# Side-chain substitutions in a minibinder for a CheW-like domain

The target is a bacterial CheW-like domain-containing protein: MKSNTIEKIALQIVTFTVGNEQCGINIMKVQEIIRVIGAVKVPKAPAYVGGVINLRGKIVPVIDLRKRMGKSVAEYTDSSRIIVVDTGNRLAGLVVDAVIDVINLNVNDIEACPAIDENSRSKYIRGIGRKEERLITVLNLDDLLIVSQGIL

The starting design is a 68-residue minibinder: SYSKAFFNYFAGFFLEVFEDPEDFKKFFKKIMDKWGNKGEGSPEDQRRLYKVYRKVLAELERRKAAAQ

Backbone model:
């Protein structure tokens, strides 16, 4: 079907928490959201690579977003989720602290963050969206899924 | 089943994470022991995983041979 409505009006964003920060990603890239399942650690990978999981016979890399975003270490809870994303070229899981809801953000409600110019966060942040009283860090999945050792 | 683009990404992920072919062999054996030999996933998906394994291993060995 057509995607013109999304391009013309707003981005539909799945929102979730990572530490104290509310984040969001384009719902068009989300395949499914599952409870955290055990991952096999990848030796010598960057700390934010949580390992790989078996998703119904598919071996899927998992990114720990707390570590990717430089947040404090915390244990998973019953609210923790893996958001499985597919960008057309990449399939990966994102471990998040909780999934909140789906919202629409107008393009005009997303502003580039003025303070992200020199650190690694600027590579994977699309901008900061505002919806009512909520501030939502909108992530760029293509940049988020690049492993720090190189380009995939 | 997996897409072709997925297998290219998966191979690229391993090539960015692993430098030593022996470390990769140990890791791949670990995941196959845990999931592959228990009948999880389709036989075609398992064959495709072994194709990824061979591709990644060959490239890691090529890189090691090229290094000083």
């Amino acid at each position: 079907m057509k995607s013109n409505t999304i391009e013309k009006i707003a981005l539909q964003i799945v929102t979730f928490t990572v530490g104290n920060e509310q984040c969001g990603i384009n719902i068009m890239k989300v395949q499914e959201i599952i409870r955290v399942i055990g991952a096999v650690k990848v030796p010598k990978a960057p700390a934010y690579v949580g390992g790989v999981i078996n998703l119904r016979g598919k071996i899927v890399p998992v990114i720990d977003l707390r570590k990717r975003m430089g947040k404090s270490v915390a244990e998973y809870t019953d609210s923790s989720r893996i958001i499985v994303v597919d960008t057309g070229n990449r399939l990966a899981g994102l471990v998040v602290d909780a999934v909140i809801d789906v919202i629409n953000l107008n393009v005009n409600d997303i502003e580039a963050c003025p303070a992200i110019d020199e650190n690694s966060r600027s590579k994977y942040i699309r901008g900061i969206g505002r919806k009512e009283e909520r501030l939502i860090t909108v992530l760029n999945l293509d940049d988020l899924l690049i492993v720090s050792q190189g380009i995939l | 089943s997996y897409s072709k683009a997925f297998f290219n990404y998966f191979a690229g992920f391993f090539l960015e994470v692993f430098e030593d072919p022996e470390d990769f062999k140990k890791f791949f054996k670990k995941i196959m022991d845990k999931w592959g030999n228990k009948g999880e996933g389709s036989p075609e998906d398992q064959r495709r995983l072994y194709k990824v394994y061979r591709k990644v291993l060959a490239e890691l060995e090529r890189r090691k041979a090229a290094a000083q």

The site is a largely hydrophobic surface formed by target residues V52, I59, P61 and L91 on strands and V40, V42 and V147 on loops. The target's K44, K58 and R90 add positive charge, and its backbone at G57 and I59 is open to hydrogen bonds. The binder meets this surface mainly with the first two of its three helices.

All structures and binding outcomes here are computed, and none is measured experimentally.

## F27D and G41Y

The binder's F27, in helix 2, rests against target V42, P43 and V52, while its loop residue G41 just grazes target G57. Relative to the starting design, F27D with G41Y is predicted to make a far poorer binder.

The variant has no reliably modelled position on the target. Putting a charge against hydrophobic side chains is a likely cause, though the new tyrosine may contribute.

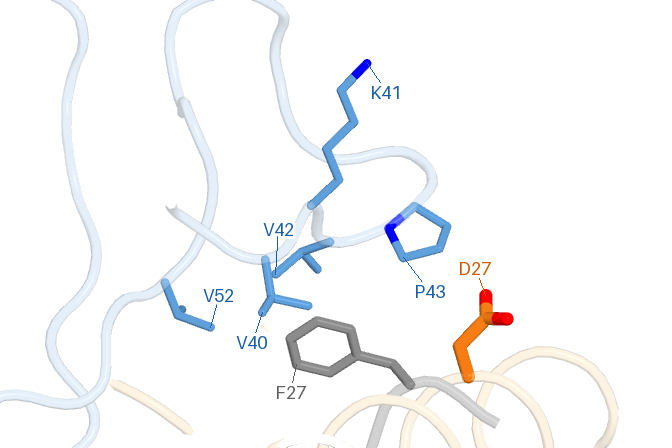
F27D beside target V40, V42, P43 and V52, with the old side chain in gray, the new one in orange and target residues in blue. Dashes in these pictures mark polar contacts in a single prediction; some don't hold up in repeat predictions, and the text doesn't count them.

## A5Y and W35K

A5 in binder helix 1 lightly brushes target G88 and N89, whereas W35 in helix 2 spreads across target V40, V52, I53, N54 and I59. The A5Y and W35K variant is expected to bind more weakly than the starting design.

Again, the way it docks is uncertain. A slim, charged lysine probably cannot replace the broad tryptophan ring, but its effect cannot be separated from that of A5Y.

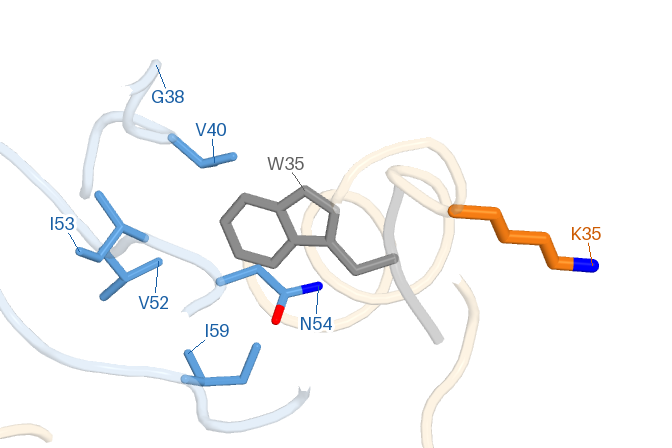
W35K laid onto the earlier design's pose, near target V40, V52, N54 and I59.

## Y9G and D45Y

The binder's Y9, in helix 1, leans on target R90, and its D45, in helix 3, has no lasting contact. With Y9G and D45Y, the binder is predicted to grip the target far better, and this becomes the best design so far.

G9 hardly reaches the target, but Y45 lies against target G57 and K58 and takes over from binder Y2 in hydrogen bonding to the backbone of G57 and I59. Elsewhere, binder E16 gains a salt bridge to target R90 and a hydrogen bond to the backbone of target V147, which binder V17 now touches. The new tyrosine may anchor helix 3 while removing the old one lets helix 1 settle.

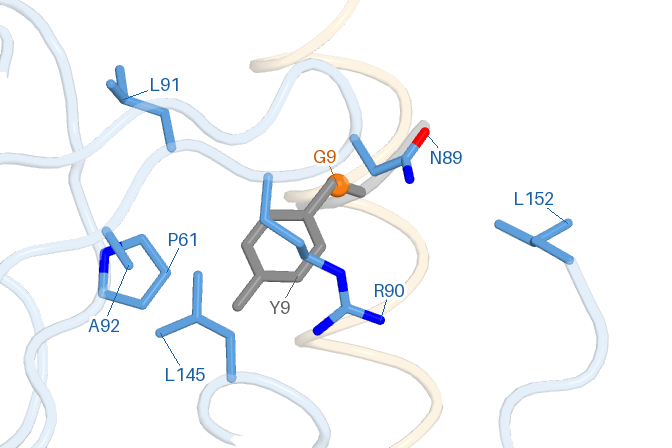
Y9G with target P61, N89, R90 and L91.

## Y45F and Q46L

Y45F removes the hydroxyl from the binder tyrosine that bonds to target G57 and I59, and Q46L changes a neighbour with no stable target contact. Together they are predicted to make a much poorer binder than the best design so far.

No dependable model of the complex emerges. The lost hydrogen bonds are a plausible reason, although Q46L could also matter.

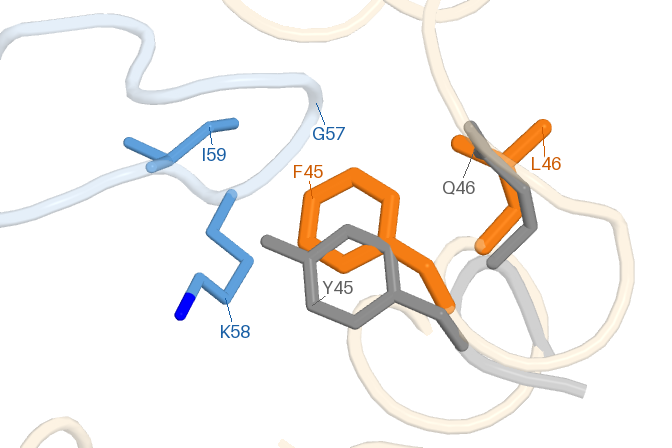
Y45F and Q46L laid onto the earlier design's pose, beside target G57, K58 and I59.

## F18L and D23E

Binder loop residue F18 touches target V42, and D23 in helix 2 forms a salt bridge with target K44. The F18L and D23E variant is expected to show weaker binding than the best design so far.

Both new side chains keep those contacts, but binder V17 parts from target V42 and binder Y2 from target K58. Even conservative substitutions may disturb the fit elsewhere.

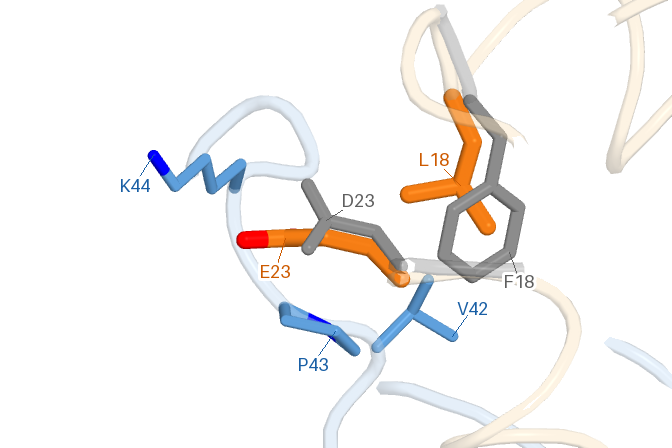
F18L and D23E with target V42, P43 and K44.

## G9W

The binder's G9 only skims target N89 and R90. With G9W, the modelled grip is about the same, so glycine stays.

The tryptophan contacts target P61, R90, L91 and V147 and hydrogen bonds to the backbone of target L145. However, binder E16 loses its salt bridge and backbone hydrogen bond, and binder V17 leaves target V147. The gains and losses appear to cancel.

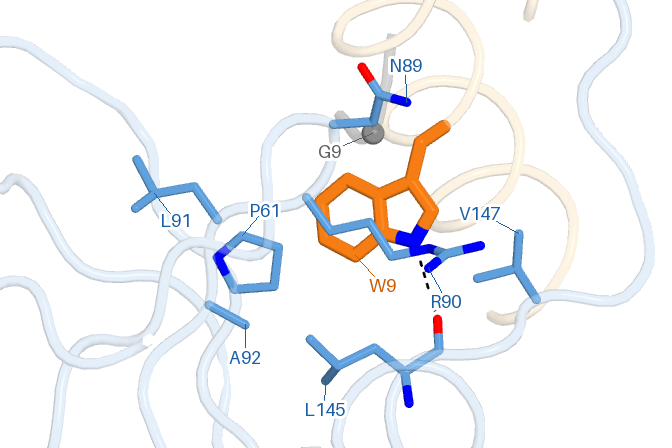
G9W among target P61, R90, L91, L145 and V147.

## G41F

G41, in the loop between binder helices 2 and 3, makes only glancing contact with target G57. Relative to the best design so far, G41F makes a better predicted binder, and it is carried forward.

The ring settles against target G57 and I59, probably helping by covering more nonpolar surface. Binder E40 also gains a hydrogen bond to target N54, while binder F27 loses touch with target P43.

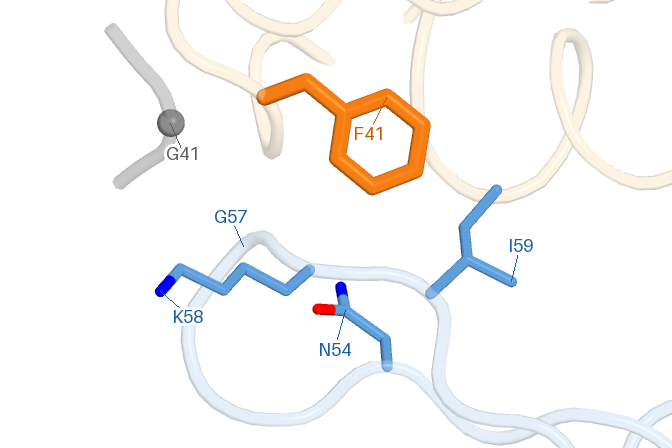
G41F beside target N54, G57, K58 and I59.

## V17S and W35E

V17 in binder helix 1 sits against target V42 and A45, and binder W35 covers the patch around target V40, V52 and I59. The V17S and W35E variant is expected to bind far more weakly than the best design so far.

S17 keeps its neighbours and adds a backbone hydrogen bond with target K44, but E35 holds no consistent contact. The binder shifts, making some new contacts while its F13 leaves target P61 and its E16 loses both polar links. Losing the tryptophan is the likelier cause, though neither substitution is tested alone.

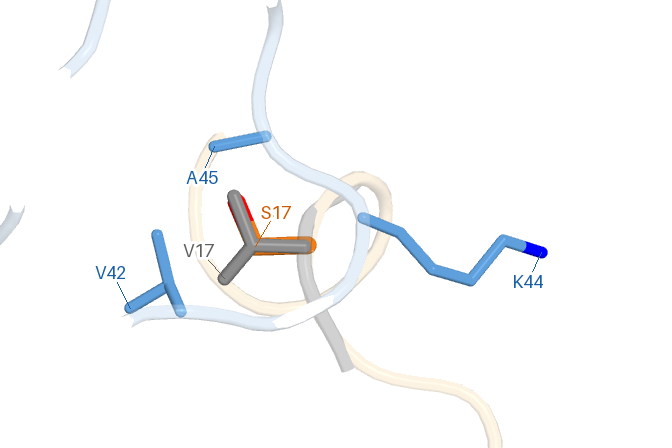
V17S with target V42, K44 and A45, the old binder laid onto the new pose.

## K30R and Y45F

K30 in binder helix 2 touches target V40, while binder Y45 lies along target K58 and bonds to the backbone of I59. With K30R and Y45F, the predicted grip is worse.

R30 adds a hydrogen bond to the backbone of target K41. F45 contacts target K58 and I59 but has no hydroxyl to bond with, a loss that seems to outweigh anything the arginine offers.

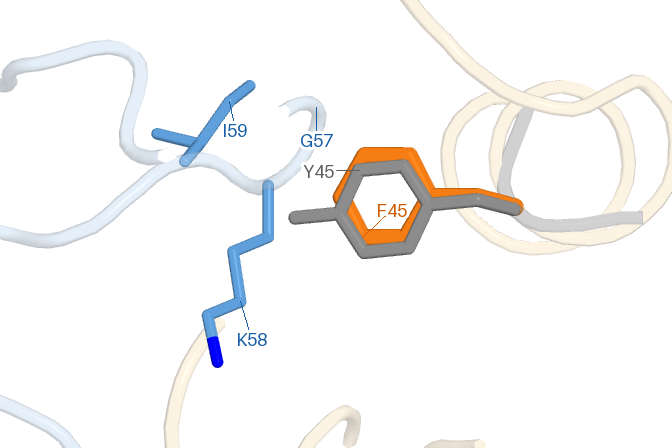
Y45F next to target G57, K58 and I59.

## Y45D

Y45D returns the binder tyrosine at target K58 and I59 to the starting aspartate. This is computed to make a poorer binder than the best design so far.

D45 scarcely reaches target G57, and although binder Y2 regains its hydrogen bond there, that apparently does not compensate. As a lone substitution, this shows that the tyrosine itself matters to the prediction.

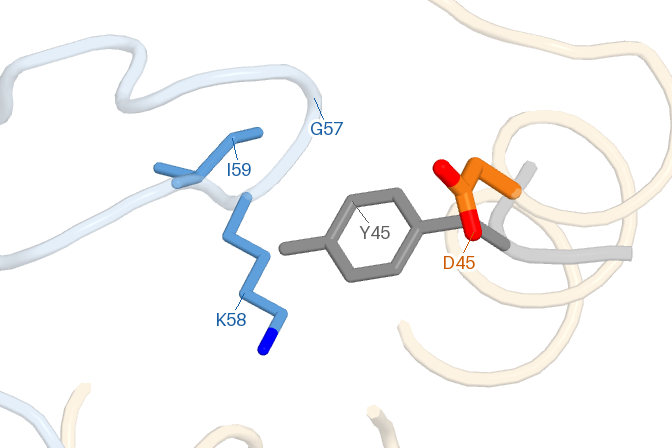
Y45D next to target G57, K58 and I59.

## E40L and Y45F

Binder loop residue E40 hydrogen bonds to target N54, as binder Y45 does to the backbone of target I59. The E40L and Y45F variant is expected to show far weaker binding than the best design so far.

L40 merely brushes target N54 and G57, and F45 rests on target I59. Two hydrogen bonds are gone, and the added hydrophobic character seems a poor replacement.

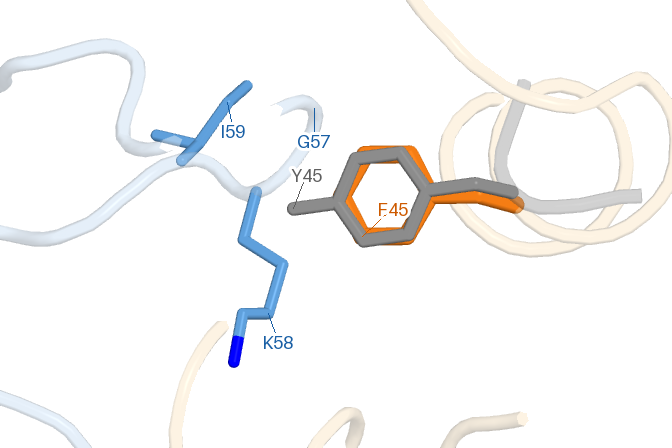
Y45F, from the variant that also carries E40L, with target G57, K58 and I59.

## E40M and L49F

Here binder E40, the partner of target N54, changes along with L49, which reaches target I59 from helix 3. With E40M and L49F, the binder is modelled to grip less well.

M40 loses the hydrogen bond. Binder F49 stays on target I59 and Y45 joins it, but binder W35 loses that contact and binder F13 leaves target V52. The missing bond, crowding by the larger ring, or both could be responsible.

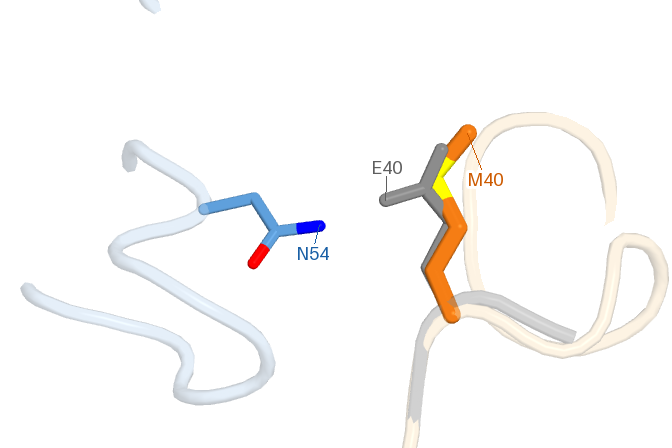
E40M beside target N54.

## Y45N

Y45N puts a small amide in place of the binder ring that engages target K58 and I59. Relative to the best design so far, it makes a poorer predicted binder.

N45 hydrogen bonds to the backbone of target G57 but loses both of the tyrosine's contacts. A polar group alone seems insufficient without the ring's reach and surface.

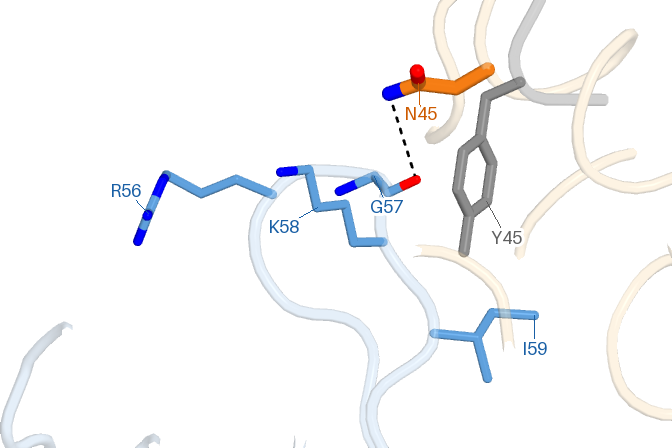
Y45N with target R56, G57, K58 and I59.

## F6Y and G12D

In binder helix 1, F6 has no persistent target contact at this stage, and G12 grazes target R90. The F6Y and G12D variant is expected to bind more strongly, and it becomes the best design so far.

Y6 touches target L91 and hydrogen bonds to the backbone of target I59, a plausible source of the gain. D12 still hardly meets target R90, but their opposite charges may help too.

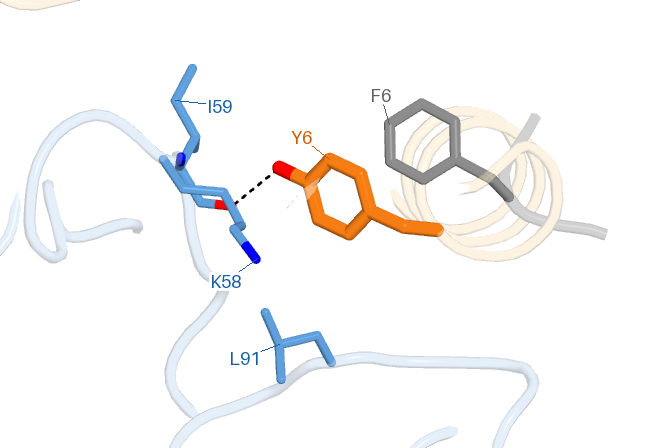
F6Y with target K58, I59 and L91.

## D23E and L49I

Binder D23 pairs with target K44, and binder L49 sits against target I59. With D23E and L49I, the predicted grip is about the same, and neither is kept.

E23 loses the salt bridge, while I49 stays on target I59 and binder Y45 adds contact there. Either the salt bridge contributes little or the extra packing offsets its loss.

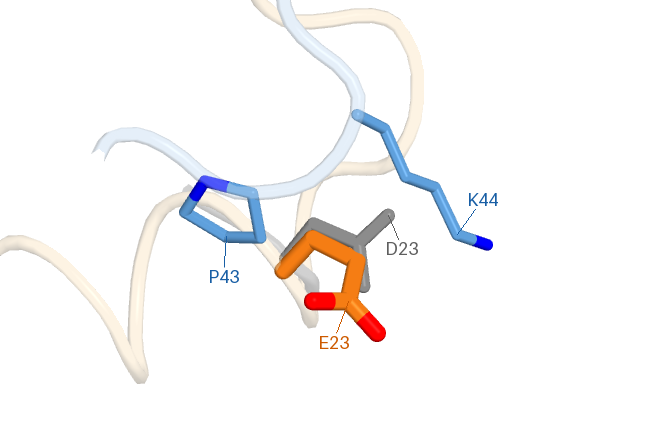
D23E beside target P43 and K44.

## E40Q

E40Q removes the charge from the binder side chain that bonds to target N54. It is predicted to make a binder equivalent to the best design so far, so glutamate stays.

Glutamine keeps the hydrogen bond, suggesting that this bond matters more than the charge.

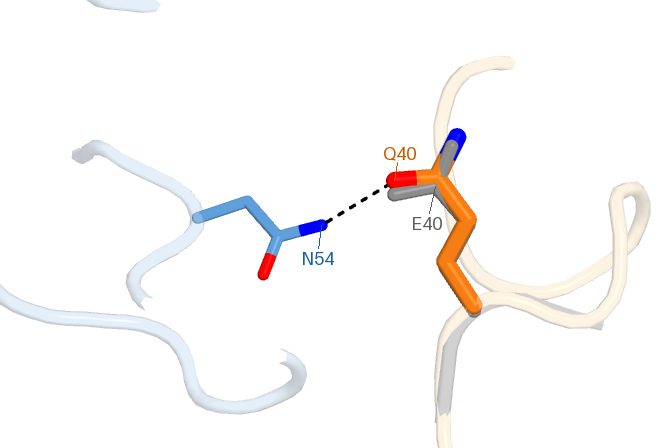
E40Q beside target N54.

## The final design

The best design overall carries F6Y, Y9G, G12D, G41F and D45Y, and is predicted to bind far better than the start, with a confidently modelled interface.

Its sequence is: SYSKAYFNGFADFFLEVFEDPEDFKKFFKKIMDKWGNKGEFSPEYQRRLYKVYRKVLAELERRKAAAQ

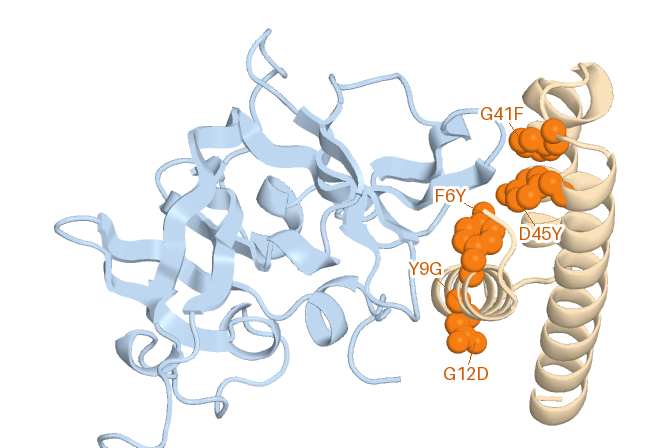
The final complex, with the target in pale blue, the binder in pale orange and side chains that differ from the start as orange spheres.

## What this target wants from a binder

The predictions favor a broad hydrophobic face. Binder F10, F13, V17, F18, F27, I31 and W35 cover the target's valines, I59 and P61, while binder F41 and L49 add packing on target I59. Variants that put a charge at binder position 27 or 35 all fare worse, though each carries a second substitution.

They also favor tyrosines that reach the backbone of target I59. The evidence is clearest at binder position 45, where short polar residues and every phenylalanine variant fall behind. Binder Y6 makes a similar bond, but is only tested together with G12D.

At the edges, binder position 40 does best with glutamate or glutamine to bond with target N54, so nonpolar replacements are best avoided. Binder E16 and D23 pair with target R90 and K44, although the latter bridge may be dispensable. Glycine suffices at binder position 9, where tryptophan trades old contacts for new ones with no predicted gain.